# Side-chain changes in a minibinder against a Bradyrhizobium YceI-like protein

The target was a lipid/polyisoprenoid-binding YceI-like domain-containing protein from an unclassified Bradyrhizobium.

Target sequence: MSVLRHVAVAVVGNLLVGVGAGQAATRWIPVTAASRIEFEVSQAGATVKGEFRRFSSDIAFDPNDLPSSKVRVEVDAASVSTGAEDRDRELPKSDWFDIARFPRAVFEAETFERTEKGFMARGTLSLRDVKQPVALPFTLDINGEIARMDAKLDLDRTTFGIGQGMWTASDMVGKTVSLTIHLEAKRN

Starting minibinder sequence: SEEERERVLEIIELITKLYNKLSKMFRKQIREAKSKEERKKAEKKLEKATRAYENSYKKLKKELE

Structure prediction before any mutation:
């Protein structure tokens, strides 16, 4: 290997570290037992409620230093539960989440704004083979070492291919999914 | 294909089970309604569920042709 290759790798690595990691916001340790990711959808005029039971978060967030803030949330799609056996058996299949190919949904945000009632996270949601920009309004309450975040978001499931194939011939499942998110974390 | 046909039949079974459950629930709400407003609301829910089921069944059955 030439000396030039080693120098180029080191320079690129240092530049990436210096650009991406220069001013990191406060780190927060998730309290998963106190956190929830829940959803509602219409099914033939009835409300179906569900949740994702497994997810992880990598949280660097400082309300007084938004430019240095960065959040990544990974959701285990196989952890979905609606309390109905037939539904929960369908959701992992290729017409829905297709967990054999896409085991995780991922939300990433590096752009945050203050709003009149709280904050806005502007990031991307990766779900199945689709990545879409998402603006997530949220409120934040920091009381000593504990942060509590609450958010609501409506999504069109069909944008991500959730309920495709022969299910597109069916009117039984509504397109709008209403997410309710409550996250709790401890200051690191 | 036979796989596509089998999947369509499976989905028809799933939506039929769902419709039977919802229809039973809404008919009970109609019988037990304590006001005209509650009864009318439950009747609208049953009507909506029935239309969604009939439309879905018709489209899926057409895929079996």
């Amino acid at each position: 290997m030439s000396v030039l290759r080693h120098v180029a790798v080191a320079v690129v690595g240092n530049l990436l570290v210096g650009v991406g990691a220069g001013q990191a916001a406060t780190r927060w340790i998730p309290v998963t037992a106190a956190s929830r990711i829940e959803f509602e959808v219409s099914q033939a005029g009835a409300t179906v409620k569900g949740e994702f039971r497994r997810f992880s978060s990598d949280i660097a967030f400082d309300p007084n230093d938004l430019p240095s803030s960065k959040v990544r949330v990974e959701v285990d799609a196989a952890s979905v539960s609606t309390g109905a056996e037939d539904r929960d058996r369908e959701l992992p299949k290729s017409d829905w989440f297709d967990i054999a190919r896409f085991p995780r949904a991922v939300f990433e945000a590096e752009t945050f704004e203050r709003t009149e009632k709280g904050f806005m996270a502007r990031g991307t949601l990766s779900l199945r083979d689709v990545k879409q920009p998402v603006a997530l309004p949220f409120t934040l309450d920091i009381n000593g070492e504990i942060a509590r975040m609450d958010a609501k978001l409506d999504l069109d499931r069909t944008t991500f291919g959730i309920g495709q194939g022969m299910w597109t011939a069916s009117d039984m499942v509504g397109k709008t999914v209403s997410l309710t998110i409550h996250l709790e974390a401890k200051r690191n | 294909s036979e796989e596509e046909r089998e999947r369509v039949l499976e989905i028809i079974e799933l939506i039929t089970k769902l419709y039977n459950k919802l229809s039973k629930m809404f008919r009970k709400q109609i019988r037990e309604a304590k006001s005209k407003e509650e009864r009318k609301k439950a009747e609208k829910k049953l009507e909506k569920a029935t239309r969604a089921y009939e439309n879905s069944y018709k489209k899926l059955k057409k895929e079996l042709e």

All structures and effects described here came from computation, and none was measured in an experiment.

## Design 1: K61R

K61R was predicted to be neutral. Neither lysine nor arginine at this position in the binder's second helix made lasting contact with the target, so the interface had little reason to notice an exchange of positive side chains. The starting sequence remained the working design.

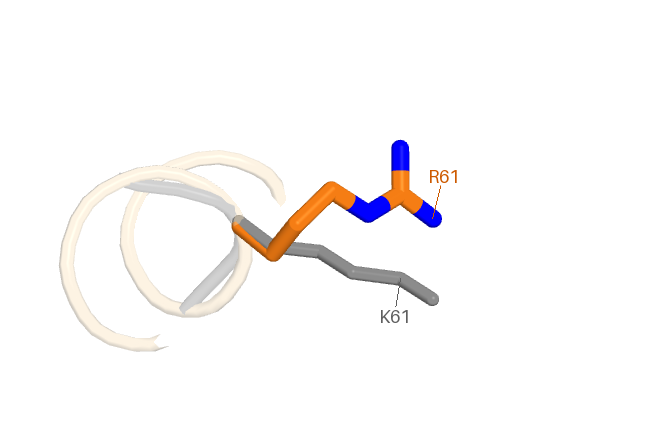
K61R, with no target residue near enough to draw; close-ups show the old side chain in gray, the new one in orange and any target residues in blue. The close-ups each come from a single predicted structure, whose polar contacts are dashed; only those that persist from model to model count as bonds in the text.

## Design 2: L18W

With L18W, in the first helix, the modelled interaction got stronger. Leucine had rested against the target's Gln43 and Met172. Tryptophan kept Gln43, reached the target's Arg87, Trp167 and Val173, and hydrogen-bonded to its Asp86. An indole offers both a broad nonpolar face and an NH donor, which probably suited this partly greasy, partly polar site. The gain came despite the loss of the salt bridge from binder Lys17 to Asp86, and L18W entered the working design.

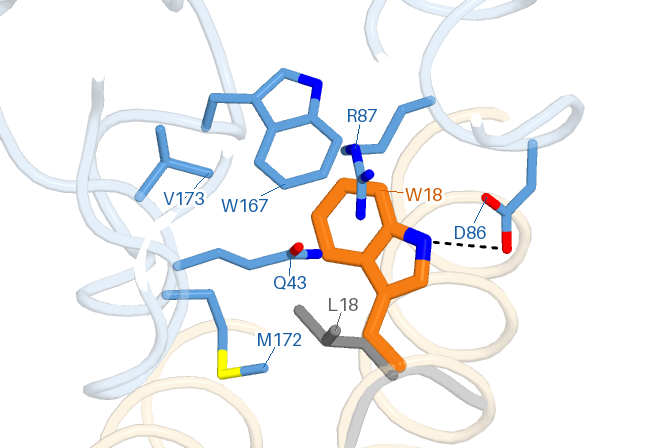
L18W with target Gln43, Asp86, Arg87, Trp167, Met172 and Val173.

## Design 3: L14Y and W18H

Combining L14Y with W18H was predicted to be strongly deleterious. Tyr14 spread across the target's Asp86, Arg87, Glu90 and Trp167, where leucine had touched Glu90. His18 preserved the hydrogen bond to Asp86 but gave up tryptophan's other contacts, and binder Ile15 lost Trp167. The hydrogen bond was apparently not enough without the large ring, although tyrosine may have done harm too. Neither change was kept.

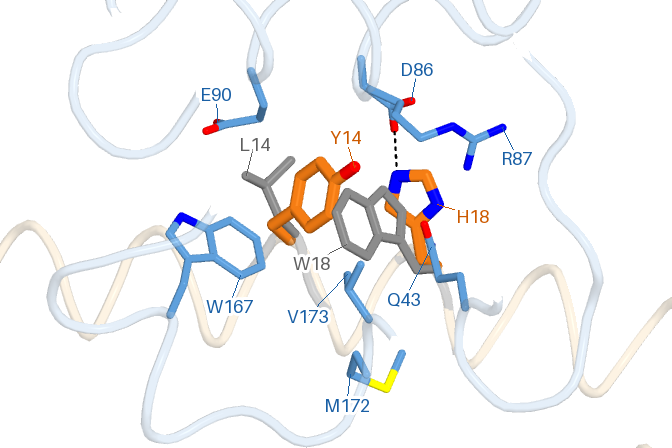
L14Y and W18H with target Gln43, Asp86, Arg87, Glu90, Trp167, Met172 and Val173.

## Design 4: I15G

The modelled interaction became much weaker with I15G. Isoleucine, in the first helix, had nestled against the target's Trp167 and Met172. With glycine, the binder could not be placed reliably, so there were no new contacts to interpret. Glycine removes the nonpolar side chain and also favors helices poorly, and either could have mattered. Ile15 stayed.

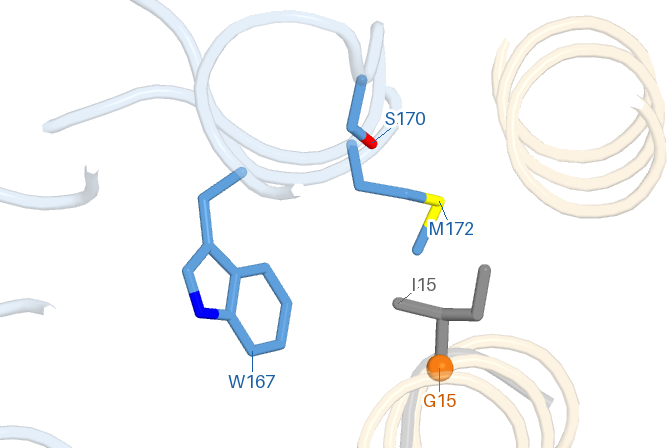
I15G with target Trp167, Ser170 and Met172.

## Design 5: I15Y and W18F

I15Y together with W18F weakened the modelled interaction sharply. Tyr15 retained isoleucine's partners, Trp167 and Met172, and added a hydrogen bond to the target's Ser170. Phe18 lay against the target's Gln43, Asp86 and Arg87, but it no longer reached Trp167 or Val173 and had no donor for Asp86. The new hydrogen bond and a restored salt bridge from binder Lys17 did not compensate. Either the loss of the indole or the added bulk at 15 could have been responsible, and both changes were dropped.

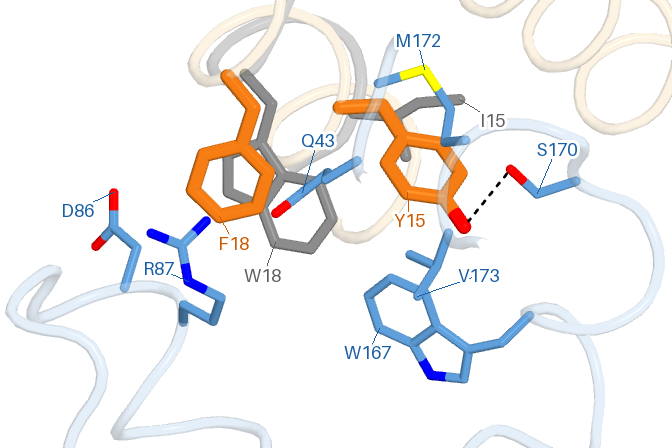
I15Y and W18F with target Gln43, Asp86, Arg87, Trp167, Ser170, Met172 and Val173.

## Design 6: K59R

K59R left the modelled interaction essentially unchanged. In the second helix, lysine had leaned on the target's Ala169, whereas arginine formed a salt bridge with its Asp171. Meanwhile binder Glu4 and Val8 lost touch with target Met166, and binder Ser56 lost its hydrogen bond to target Ser170. Gains and losses may have cancelled, and the working design kept lysine.

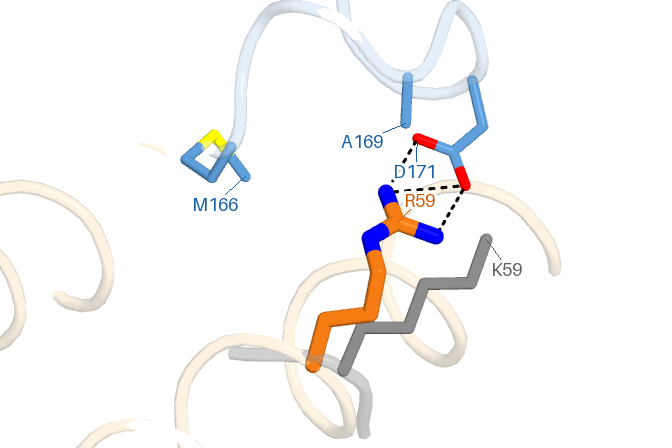
K59R with target Met166, Ala169 and Asp171.

## Design 7: R7L and I15D

The pairing of R7L and I15D was predicted to be deleterious. Arg7, early in the first helix, had formed salt bridges with the target's Glu90 and Asp95; leucine traded these for contact with Met166. Asp15 hydrogen-bonded to target Ser170 and still touched Met172, but both it and binder Trp18 lost Trp167. Removing charge from an acidic patch and adding it to a nonpolar one were both plausible costs. The pair was discarded.

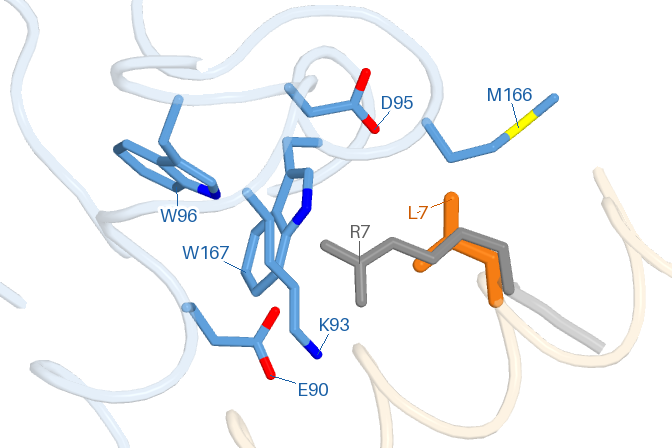
R7L with target Glu90, Lys93, Asp95, Trp96, Met166 and Trp167.

## Design 8: K59R and L60I

K59R with L60I was predicted to be beneficial. Arg59 again formed the salt bridge to target Asp171, but now also kept lysine's contact with Ala169 and hydrogen-bonded to the backbone of Met166. Ile60 stayed against Met166 while giving up leucine's contact with Ala169, and binder Tyr53 regained target Met172.

Since K59R alone had been neutral, L60I made the difference in this setting, perhaps by letting arginine settle against the target's loop. Whether it would have helped without arginine was untested. Both changes joined the working design.

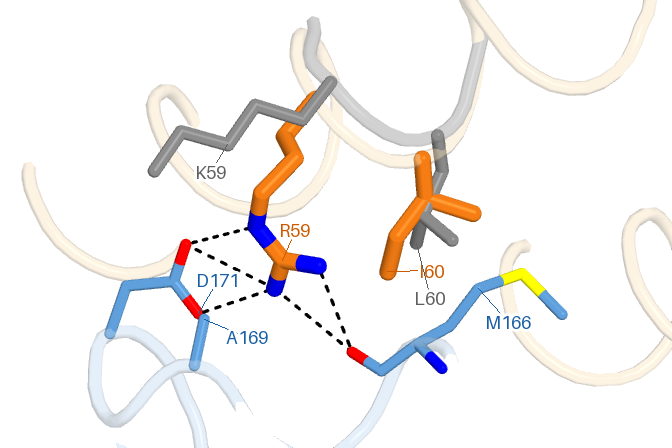
K59R and L60I with target Met166, Ala169 and Asp171.

## Design 9: A49M

A49M made the modelled interaction weaker. Methionine, in the second helix, touched only the target's Ala44, as alanine had. Binder Lys48 lost target Gly45, and Tyr53 lost Met172. The longer side chain probably held the helix away from a loop that it otherwise approached closely, and alanine was retained.

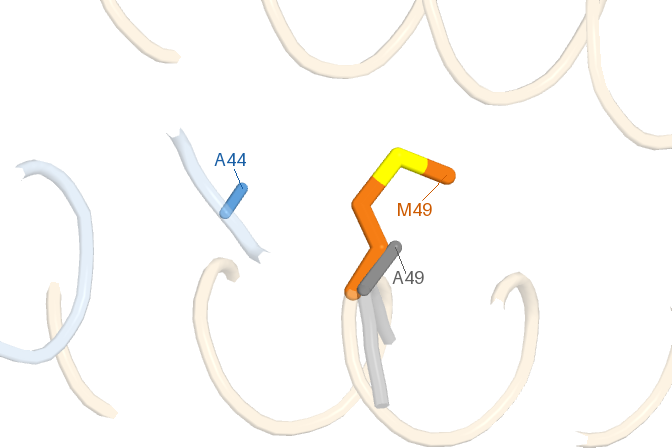
A49M with target Ala44.

## Design 10: R7E and E10D

The modelled interaction also weakened when R7E was combined with E10D. Arg7 had paired with the target's Glu90 and Asp95, and Glu10 with its Lys93; neither replacement found a stable partner. Binder Trp18 also lost target Arg87 and the hydrogen bond to Asp86. Glutamate at 7 presumably had the wrong charge for its acidic neighbors, while aspartate at 10 may have been too short. The working design stood.

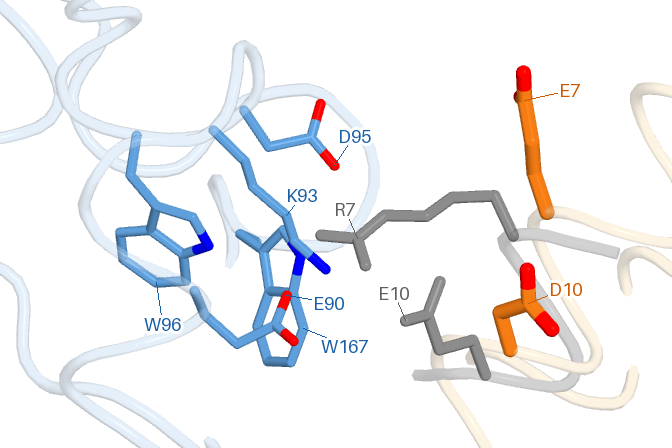
R7E and E10D with target Glu90, Lys93, Asp95, Trp96 and Trp167.

## Design 11: F26Y and K48I

F26Y and K48I together strengthened the modelled interaction. Tyr26, in the first helix, just grazed the target's Ala46, where phenylalanine had by then no lasting contact. Ile48, in the second, brushed Ala44 and Gly45, where lysine had lain against Gly45. Such faint contacts did not explain the gain, and neither change could be credited alone. Both were carried forward.

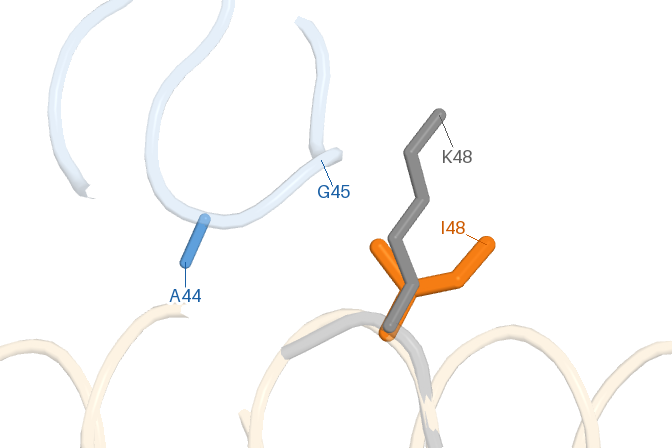
K48I with target Ala44 and Gly45.

## Design 12: V8A and N55G

V8A plus N55G was predicted to be deleterious. Ala8 still met the target's Met166, and Gly55, like asparagine, only skimmed its Asp171. Elsewhere, binder Ser56 gained a backbone hydrogen bond to Asp171 but lost Met172, and the salt bridge from binder Glu10 to target Lys93 disappeared. Less nonpolar surface at 8, or a looser second helix with glycine, could have accounted for the result. Neither was adopted.

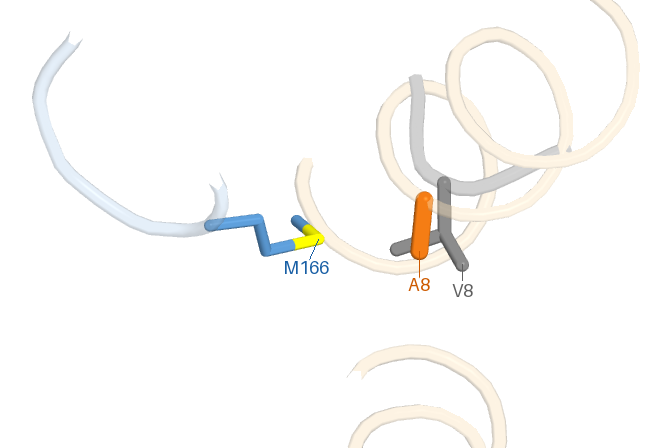
V8A with target Met166.

## Design 13: I48T and R51K

The predicted effect of I48T with R51K was neutral. Thr48 brushed the target's Ala44 and Gly45 as isoleucine had, and neither residue at binder position 51 engaged the target. This suggested that position 48 did not strictly need a hydrophobic side chain. The working design was left as it was.

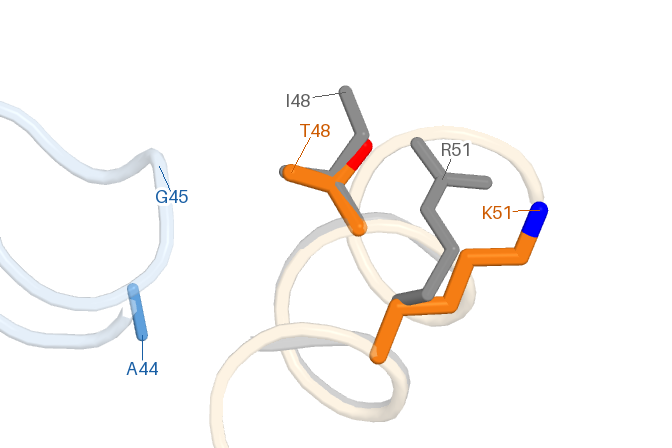
I48T and R51K with target Ala44 and Gly45.

## Design 14: L22I and A49W

With L22I and A49W, the modelled interaction got far weaker. Ile22 gave up leucine's contact with target Ala46 and only grazed Gln43. Trp49 reached beyond Ala44 to the target's Gln43 and Met172, the very residues that binder Trp18 now lost. The new tryptophan seemed to compete with the established one, consistent with the cost of methionine at 49, though L22I may have contributed. Both were set aside.

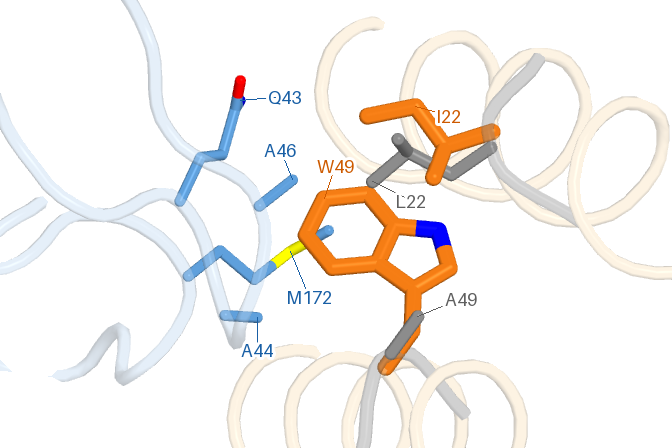
L22I and A49W with target Gln43, Ala44, Ala46 and Met172.

## Design 15: E10D and N55P

E10D alongside N55P was predicted to be deleterious. As before, Asp10 failed to keep glutamate's salt bridge to target Lys93. Pro55 lost asparagine's slight contact with target Asp171 and, lacking a backbone NH, probably disturbed the second helix. The two effects could not be separated, and neither change was kept.

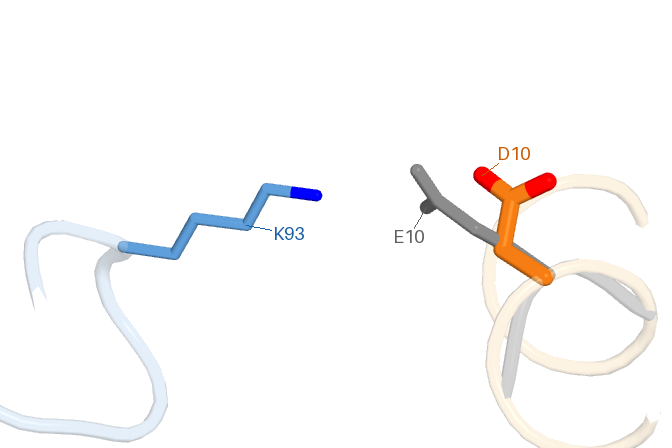
E10D with target Lys93.

## The final design

Design 11 was the best overall. It carried L18W, F26Y, K48I, K59R and L60I, and its modelled interaction was far stronger than the starting binder's, with a confidently predicted interface.

Final sequence: SEEERERVLEIIELITKWYNKLSKMYRKQIREAKSKEERKKAEKKLEIATRAYENSYKRIKKELE

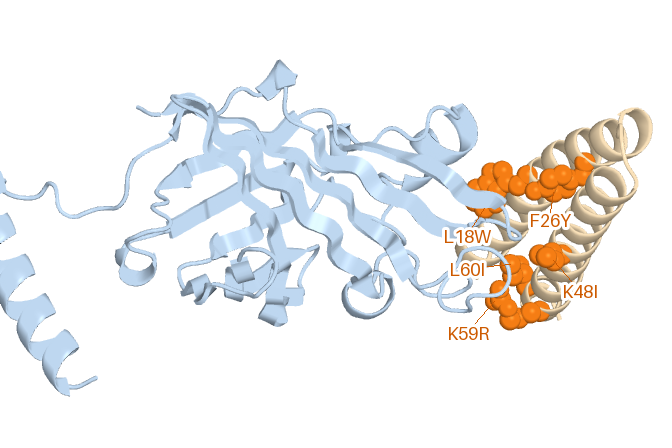
The final complex, with the target in pale blue, the binder in pale orange and side chains that differ from the start as orange spheres.

## What the target wants from a binder

The predictions favored a nonpolar first-helix face, with binder Val8, Ile11, Leu14 and Ile15 covering the target's Met166, Trp167 and Met172. Tryptophan was preferred at 18, where it combined broad packing with a hydrogen bond to target Asp86. Beside this core, the favored designs kept Arg7 opposite target Glu90 and Asp95, and Glu10 within reach of Lys93.

On the second helix, the predictions favored Arg59 and Ile60 together against the target's loop from Met166 to Asp171, and a small residue at 49 facing Ala44. Tyr26 and Ile48 helped as a pair, for unclear reasons, while positions 48, 51 and 61 tolerated the modest exchanges tried.

The clearest things to avoid were glycine at 15 and bulk at 49. Smaller rings at 18, tyrosine or aspartate at 15, loss of the positive charge at 7, aspartate at 10 and helix breakers at 55 also appeared in disfavored designs, though always alongside another change.